# Fitting a minibinder to the strands and loops of a Streptomyces protein

This site poses a problem of mixed chemistry. Its strands and glycine-rich loops offer backbone groups that need hydrogen-bond partners, alongside nonpolar patches and charged side chains. A binder has to cover the nonpolar surface without stranding the polar groups.

The target is a Streptomyces serine/threonine protein kinase, or possibly one domain of it: MGRRAAKPTRTKGPGHPGPGHPGRRLLVTGAALAGTLLLATGPAQATTANVGGQVGGSHTYYGTARTVTAEGSHIYLKADSGGIAMKAFWYKCSDRSTRGADREVGSGTRQRLGSGFKAGTVYCLGAAADVVSPNKISWRGTLDWNVFS

The starting minibinder has 68 residues, forming two helices and an acidic tail: MDYEETSEKYKKYMKMQARLYKDFKRLEKQGAKGSPDYKKLKQKFKALNKVMNELNKDFEFIEEEEEE

Computed backbone of the complex, before any changes:
Amino acid sequence: MGRRAAKPTRTKGPGHPGPGHPGRRLLVTGAALAGTLLLATGPAQATTANVGGQVGGSHTYYGTARTVTAEGSHIYLKADSGGIAMKAFWYKCSDRSTRGADREVGSGTRQRLGSGFKAGTVYCLGAAADVVSPNKISWRGTLDWNVFS
Amino acid sequence: MDYEETSEKYKKYMKMQARLYKDFKRLEKQGAKGSPDYKKLKQKFKALNKVMNELNKDFEFIEEEEEE
């Protein structure tokens, strides 16, 4: 559902532990599967993605859904729009009226789009730029979520 | 090609984008939206955005949805 293009192909064998230190042998004896292991089994479940797109003068609502899994965590965006002023915000993918306030981005400074999210929140990004309709600009950025700073 | 490998080229295109945008604003303040210069600038801007998007195609990018 809003997951990355593909899971790391490194772990084909079911039950084979990934990098890092998978607790004792308990995981090996469990025949369970299916479960999403996103139960904060590792360090801070920081999630980072390279993002970008086109944006015009009106609010653009991007459709990629992402899930907050760390209770109380924040969302940050560091964006570059080449010196053209740009604002960004999060919104609830299922309800565009549930959204954060516009935050000034585009300068390359890391900005917090929202804080204190409840685990399970499915959010999307939105943006607008200081351009005259119908022109659009391209932008790139780094999105961090499931983080506390 | 990864994000870092395209960074310098993308940065150059970003500067071109900013320059073209300034020209847009100048022509609009002059009331020259119907001029040949404006039309040509619009074509350049569109072409530039296309090549910039090509540099980004291999990354996890936000899909653009047209507003309602």
């Amino acid at each position: 559902m809003g997951r990355r293009a593909a899971k790391p192909t490194r772990t084909k064998g079911p039950g084979h532990p990934g990098p890092g230190h998978p607790g004792r042998r308990l995981l090996v004896t469990g025949a369970a599967l299916a479960g999403t292991l996103l139960l904060a089994t590792g360090p801070a479940q920081a999630t980072t993605a390279n993002v970008g797109g086109q944006v015009g003068g009106s609010h653009t609502y991007y459709g990629t859904a992402r899930t907050v899994t760390a209770e109380g965590s924040h969302i940050y965006l560091k964006a570059d729009s080449g010196g053209i002023a740009m604002k960004a915000f999060w919104y609830k993918c299922s309800d565009r009226s549930t959204r954060g306030a516009d935050r000034e981005v585009g300068s390359g400074t890391r900005q917090r789009l929202g804080s204190g999210f409840k685990a399970g929140t499915v959010y999307c990004l939105g943006a607008a730029a200081d351009v005259v309709s119908p022109n659009k600009i391209s932008w790139r950025g780094t999105l961090d979520w499931n983080v506390f700073s | 090609m990864d994000y870092e490998e395209t960074s310098e080229k993308y940065k150059k295109y970003m500067k071109m984008q900013a320059r073209l945008y300034k020209d847009f604003k100048r022509l609009e303040k002059q009331g020259a939206k119907g001029s040949p210069d404006y039309k040509k600038l619009k074509q350049k801007f569109k072409a530039l955005n296309k090549v910039m998007n090509e540099l980004n195609k291999d990354f996890e990018f936000i899909e653009e949805e047209e507003e309602e």

All structures and binding outcomes here come from computer prediction, not from measurement. Each round alters the template, the best design so far, and is compared with it. Changed residues always belong to the binder.

## Helix 1 and its partners

Q: What comes of histidine in place of Tyr10 and asparagine in place of Glu67?

A: Predicted binding is about level, and the template stays. His10 still lies against the target's Arg140 but lacks the tyrosine's hydrogen bond to the Trp139 backbone. Asn67 gains a hydrogen bond to the target's Ser58, which may compensate.

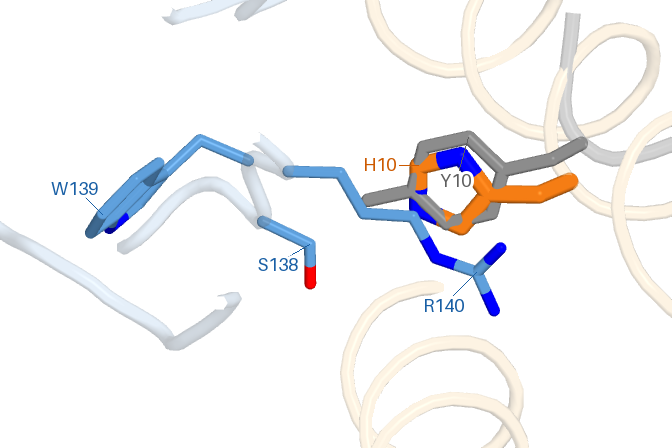
Histidine in place of Tyr10 beside target Ser138, Trp139 and Arg140, with the old side chain gray, the new one orange and target residues blue. Each close-up shows one of several predicted models, with close polar atoms joined by dashes; the text counts only contacts that most of the models share.

Q: What about valine in place of both Gln17 and Glu63?

A: This is a poorer predicted binder, with no reliable placement on the target. Gln17 rests on the target's Ile84 and Ile137 and hydrogen-bonds to the Ser138 backbone, which a valine side chain cannot do. Glu63 makes only glancing contact, so position 17 is the likelier cause.

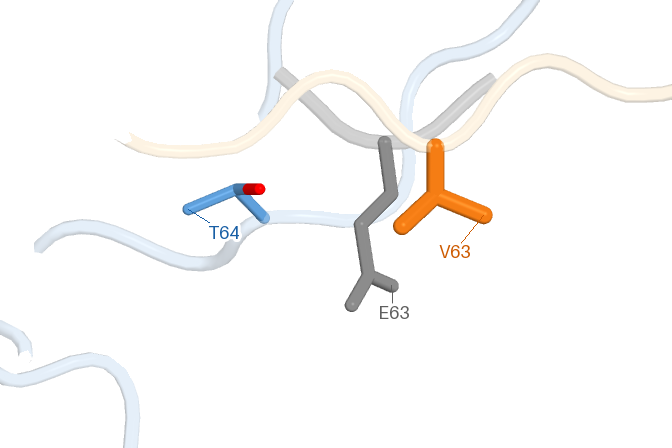
Valine in place of Glu63 near target Thr64, with the variant overlaid on the earlier pose.

Q: How does phenylalanine in place of Gln17 fare, with valine in place of Ala18?

A: The result is a far poorer predicted binder, again without a dependable pose. Phenylalanine also lacks glutamine's hydrogen-bonding amide, and the added bulk at both positions may crowd the target's loop around Gly82.

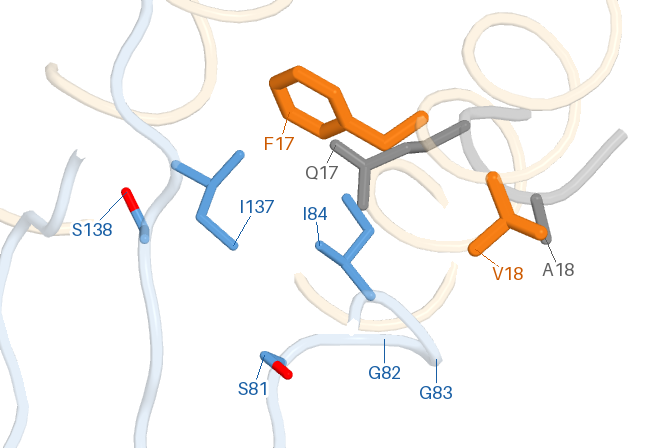
Phenylalanine in place of Gln17 and valine in place of Ala18, near target Ser81 to Ile84, Ile137 and Ser138.

Q: What follows from leucine in place of Met14 and arginine in place of Lys57?

A: The pair makes a better predicted binder and becomes the template. Leu14 covers the target's Asp80, Ser81 and Gly82 just as methionine does, and position 57 has no lasting contact before or after. Leucine's lower flexibility could help, but the contacts do not explain the gain.

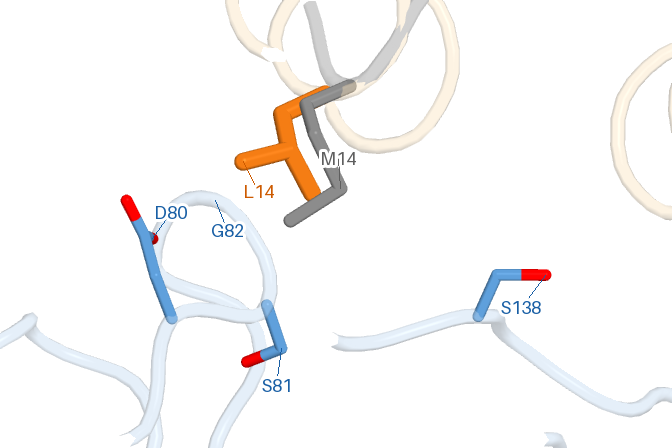
Leucine in place of Met14, beside target Asp80, Ser81, Gly82 and Ser138.

## The tail and the helix faces

Q: What happens with tyrosine in place of both Phe61 and Glu63, and methionine in place of Glu64?

A: A poorer predicted binder results. Position 61 leaves the target's Asn50, Val51 and Arg140, while position 63 loses a backbone hydrogen bond to Gly52 and a salt bridge to Arg66. Met64 reaches the target's Tyr62, but the tail loosens overall.

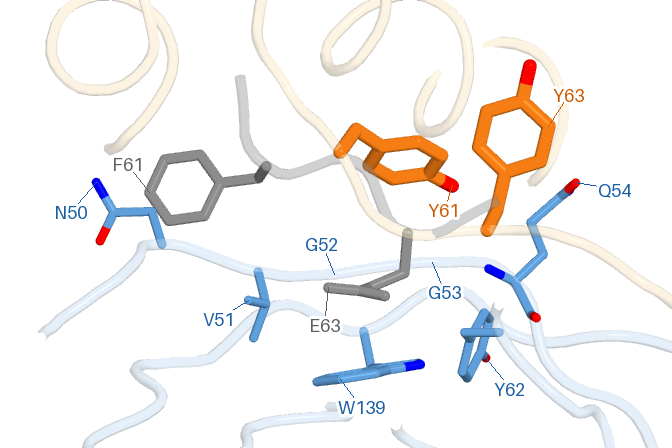
Tyrosine in place of Glu63 and Phe61, near target Asn50 to Gln54, Tyr62 and Trp139.

Q: And glutamine in place of both Lys33 and Leu55, with phenylalanine in place of Glu64?

A: This variant is a far poorer predicted binder. Position 64 loses its backbone hydrogen bond to the target's Gly63, Gln55 no longer grazes the target's Arg140, and position 33 stays clear. Such small losses hardly explain the drop; removing a leucine may also weaken the binder's own packing.

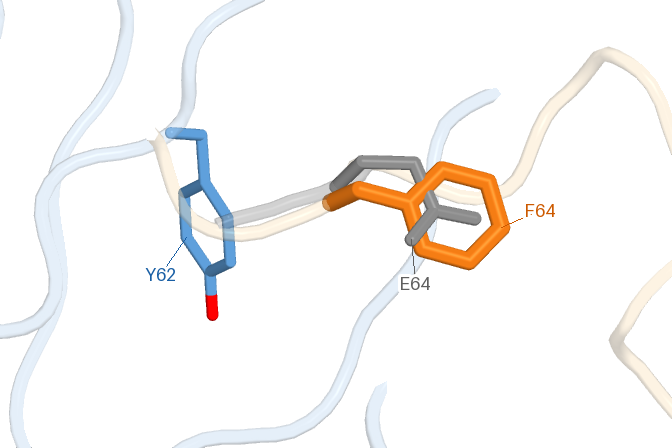
Phenylalanine in place of Glu64, near target Tyr62.

Q: What do glutamate in place of Gln17, glycine in place of Ala18 and leucine in place of Ile62 do?

A: They give a far poorer predicted binder, in a shifted pose. Glu17 keeps the hydrogen bond to the target's Ser138 backbone but loses the one to Ser81, along with contact with Ile84. A charged carboxylate, unable to donate hydrogen bonds, may suit this spot badly. Gly18 still only skims the surface, while Leu62 gains contact with the target's Val51, Tyr62 and Trp139.

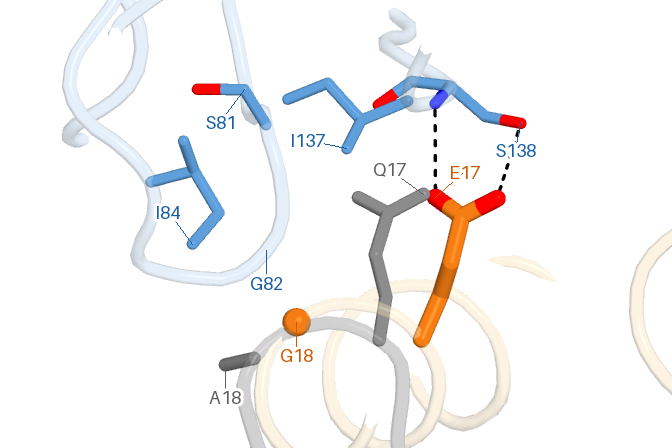
Glutamate in place of Gln17 and glycine in place of Ala18, near target Ser81, Gly82, Ile84, Ile137 and Ser138.

Q: What is the effect of isoleucine in place of Glu28 and methionine in place of Glu63?

A: The variant is neither a better nor a poorer predicted binder, so the template stands. Ile28 finds a nonpolar partner in the target's Val132. Met63 gives up the salt bridge to the target's Arg66, and its backbone bonds to Gly63 instead of Gly52. Gains and losses may cancel.

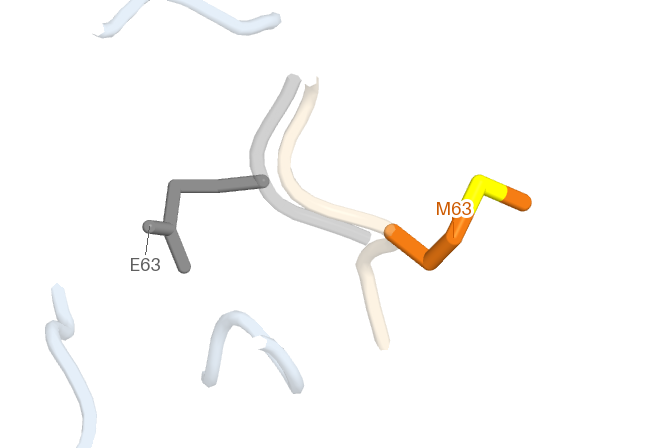
Methionine in place of Glu63, with the old binder overlaid on the new pose and no target residue near enough to draw.

## Around the target's Arg140 and Tyr62

Q: How does the design take tryptophan in place of Ser7 and threonine in place of Asn53?

A: It becomes a poorer predicted binder. Trp7 lies against the target's Arg140, which serine only brushes, and Thr53 trades packing on the target's Gln54 for a hydrogen bond to it. Neither contact obviously accounts for the decline.

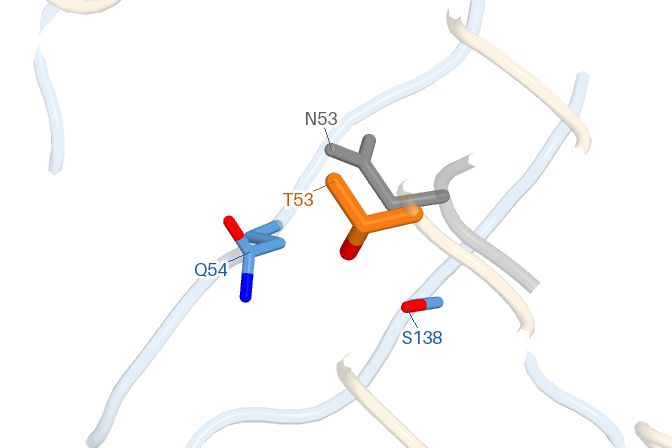
Threonine in place of Asn53, beside target Gln54 and Ser138.

Q: What about tyrosine in place of Phe61 and lysine in place of Glu66?

A: Predicted binding barely moves, and neither change is kept. The new ring holds the target's Val51 but releases Asn50 and Arg140. Lys66 retains the backbone bond to the target's Tyr61 and adds hydrogen bonds to Cys93 and Arg96, perhaps offsetting that loss.

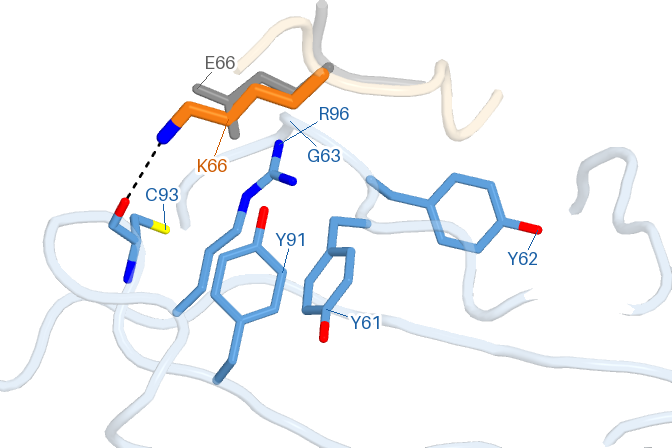
Lysine in place of Glu66, near target Tyr61 to Gly63, Tyr91, Cys93 and Arg96.

Q: What comes of asparagine in place of Tyr10 and arginine in place of Phe61?

A: Together they make a far poorer predicted binder, with no trustworthy pose. Both original rings lie against the target's Arg140. Removing them together probably strips away important packing, and Arg61 could also repel that arginine.

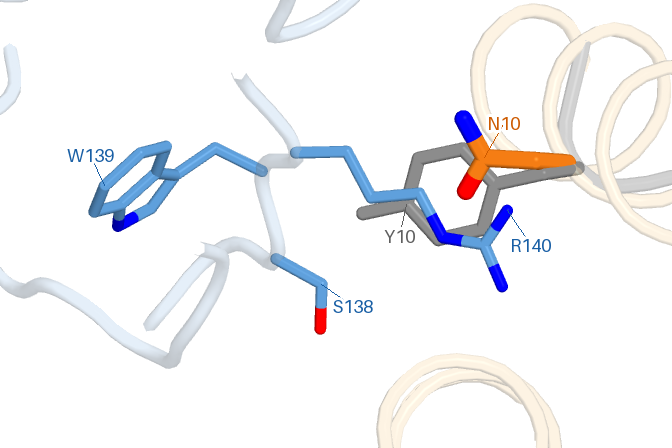
Asparagine in place of Tyr10 near target Ser138, Trp139 and Arg140, with the variant overlaid on the earlier pose.

Q: And tryptophan in place of Tyr10, with lysine in place of Glu65?

A: This is a comparable predicted binder, so the template remains. Trp10 loses the backbone hydrogen bond but spreads across the target's Ser138, Trp139 and Arg140, suggesting that a ring matters more here than the hydroxyl. Position 65 exchanges a salt bridge to the target's Lys136 for a backbone bond to Tyr61.

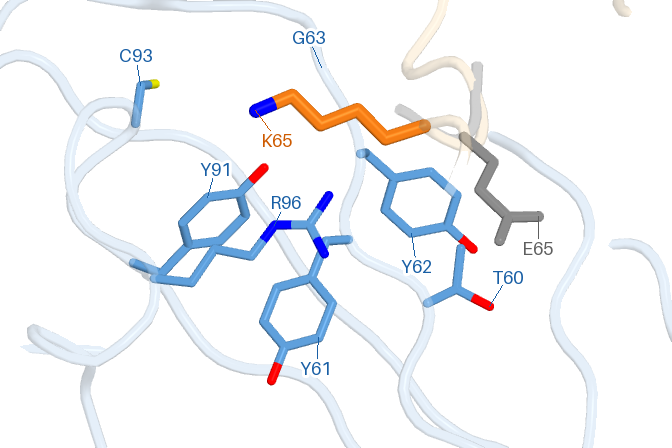
Lysine in place of Glu65, near target Thr60 to Gly63, Tyr91, Cys93 and Arg96.

Q: What follows from asparagine in place of both Tyr3 and Glu65, and serine in place of Lys33?

A: The outcome is a poorer predicted binder. Asn3 loses a light touch on the target's Asn50, Asn65 gives up the target's Thr60 and Lys136, and position 33 remains out of contact. Binder Thr6 also loses its hydrogen bond to Arg140, so several small losses may add up.

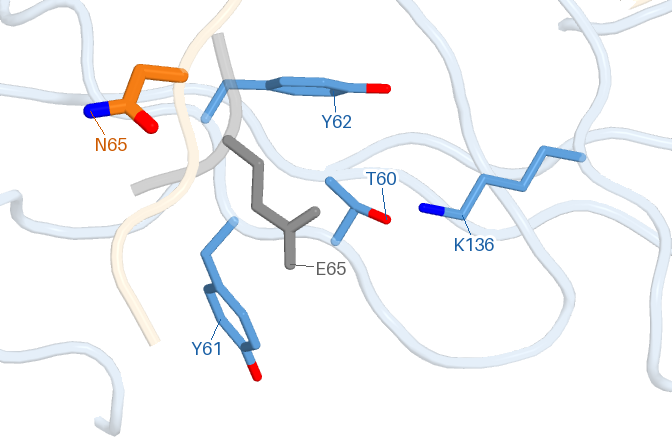
Asparagine in place of Glu65, near target Thr60, Tyr61, Tyr62 and Lys136.

Q: How do leucine in place of Tyr21 and isoleucine in place of Glu63 fare?

A: The variant is about as good a predicted binder as the template, which stays. Leu21 forfeits a hydrogen bond to the target's Asp130 backbone but keeps Ile84 and reaches Asn135 and Ile137, plausible nonpolar compensation. Ile63 loses the target's Gly52 and Arg66, again suggesting that the salt bridge is dispensable.

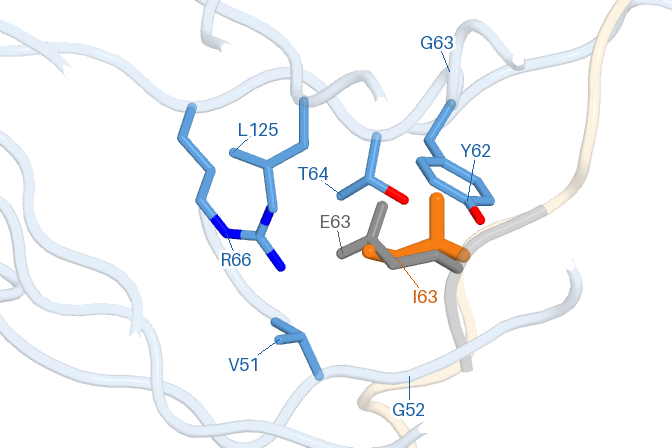
Isoleucine in place of Glu63, near target Val51, Gly52, Tyr62 to Thr64, Arg66 and Leu125.

## Helix 2 and the rim of the site

Q: What happens with phenylalanine in place of Asn49 and aspartate in place of Glu64?

A: A better predicted binder emerges, and both changes enter the template. Asparagine hydrogen-bonds to the target's Gln54, whereas the ring covers Gln54, Lys136, Ile137 and Ser138, although binder Phe45 loses some contact. Asp64 keeps the same backbone bond to the target's Gly63, so the broader packing is the likelier contributor.

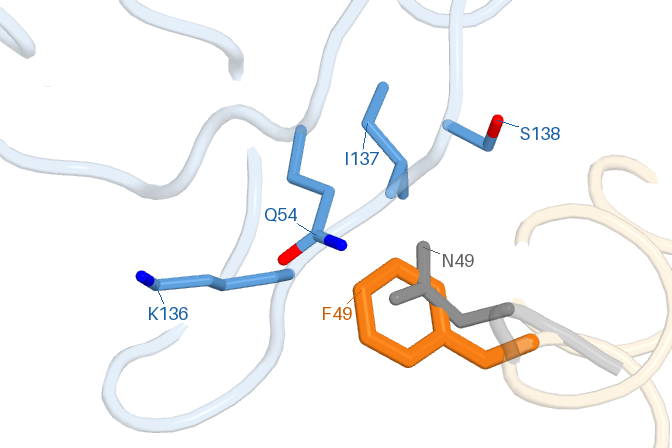
Phenylalanine in place of Asn49, beside target Gln54, Lys136, Ile137 and Ser138.

Q: What about serine in place of Phe49 and arginine in place of Glu66?

A: This gives a poorer predicted binder. Little Ser49 only grazes the target's Gln54 and Lys136, leaving the ring's patch largely uncovered. Arg66 gains hydrogen bonds to the target's Tyr91 and Cys93 but brings positive charge near Arg96. Either change could contribute.

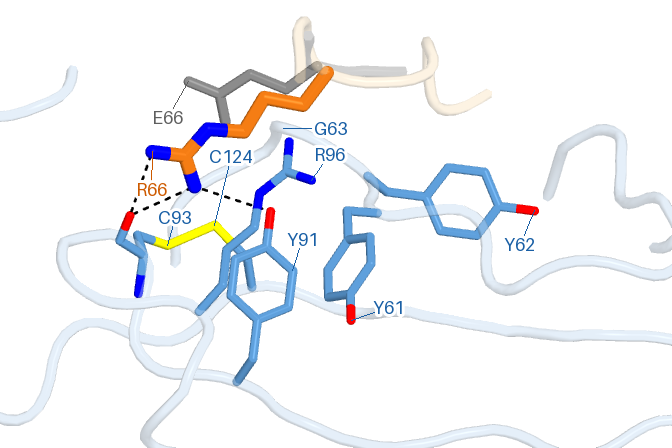
Arginine in place of Glu66, near target Tyr61 to Gly63, Tyr91, Cys93, Arg96 and Cys124.

Q: What do glycine in place of Ala18, glutamine in place of Lys25 and methionine in place of Lys46 do?

A: They yield a better predicted binder, which becomes the template. Gly18 skims the target's Gly82 and Ile84 as alanine does, Gln25 drops a salt bridge to the target's Asp130, and position 46 stays out of steady contact. The contacts leave this gain unexplained, but glycine alone seems unlikely to explain the drop in the earlier Glu17 round.

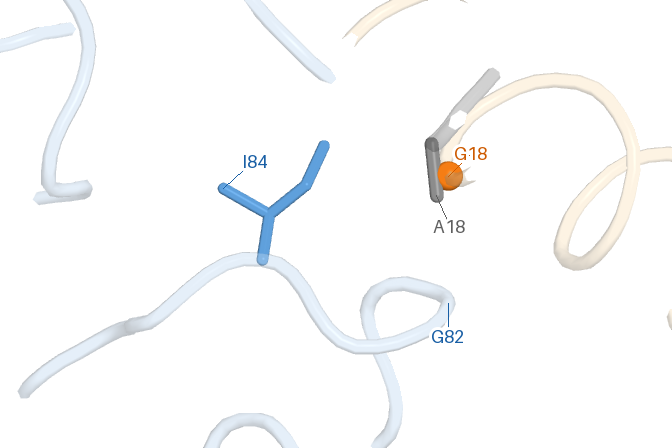
Glycine in place of Ala18, beside target Gly82 and Ile84.

Q: What comes of tryptophan in place of Ser7, valine in place of Glu63 and lysine in place of Glu65?

A: The design is a poorer predicted binder. Trp7 again meets the target's Arg140, but the tail slackens: position 63 drifts clear, Lys65 only brushes the target's Tyr62, and binder Phe61 leaves Val51. That loosening may outweigh the new contact.

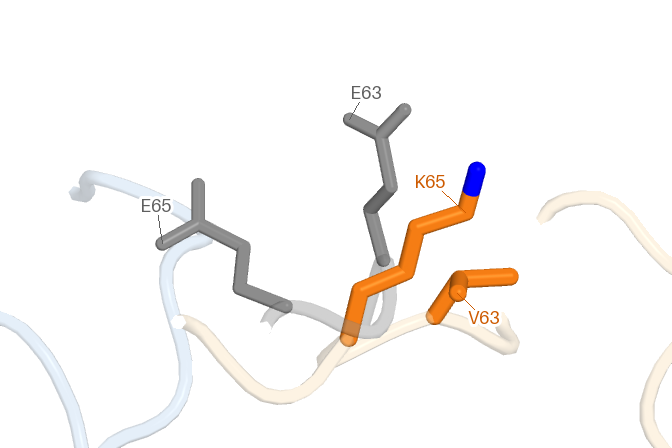
Lysine in place of Glu65 and valine in place of Glu63, with the old binder overlaid on the new pose and no target residue near enough to draw.

Q: And tryptophan in place of Ser7, aspartate in place of Lys11 and leucine in place of Ile62?

A: The set makes a poorer predicted binder. Trp7 reaches the target's Asn50 and Arg140, and Asp11 pairs with Arg140 while sitting near the like-charged Asp80. Leu62 loses the target's Leu125, and binder Thr6 and Tyr10 lose hydrogen bonds to Arg140 and Ser138. The newcomers may disturb existing contacts.

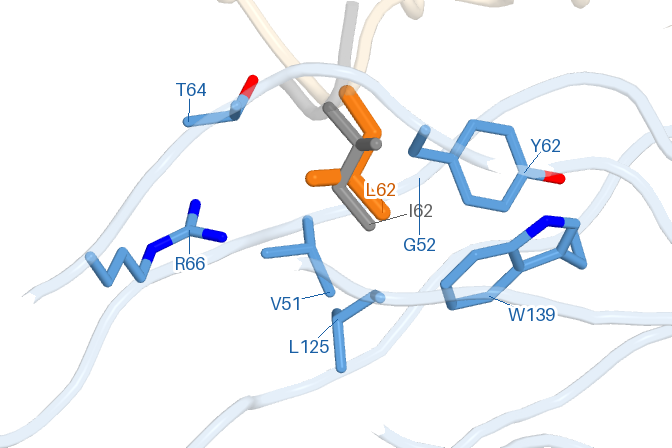
Leucine in place of Ile62, near target Val51, Gly52, Tyr62, Thr64, Arg66, Leu125 and Trp139.

## The whole interface

The best design carries Leu14, Gly18, Gln25, Met46, Phe49, Arg57 and Asp64. It is a far better predicted binder than the start, with a confidently modelled interface: MDYEETSEKYKKYLKMQGRLYKDFQRLEKQGAKGSPDYKKLKQKFMALFKVMNELNRDFEFIEDEEEE

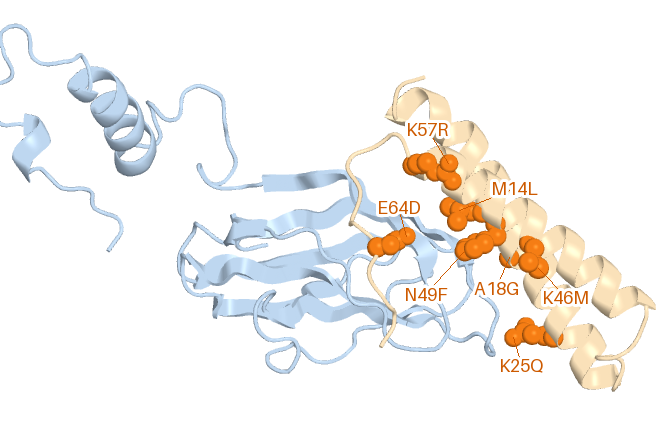
The final complex, target pale blue and binder pale orange, with side chains that differ from the start as orange spheres.

The predictions favor a binder built around the target's stretch from Lys136 to Arg140. They prefer aromatic rings at binder positions 10 and 61, near Arg140, and a broad nonpolar side chain at 49. Glutamine suits position 17, where it combines packing with hydrogen bonds to the target's backbone. Polar Thr6, Asn53 and Asn56 supply further hydrogen bonds, while Leu14, tyrosine or leucine at 21, and Ile62 cover neighbouring patches.

The predictions disfavor variants that replace Gln17, remove both rings beside Arg140, shrink Phe49 or put tryptophan at position 7, although each was tried only alongside other changes. Individual salt bridges at the rim appear expendable, and added contacts alone do not ensure a better predicted binder.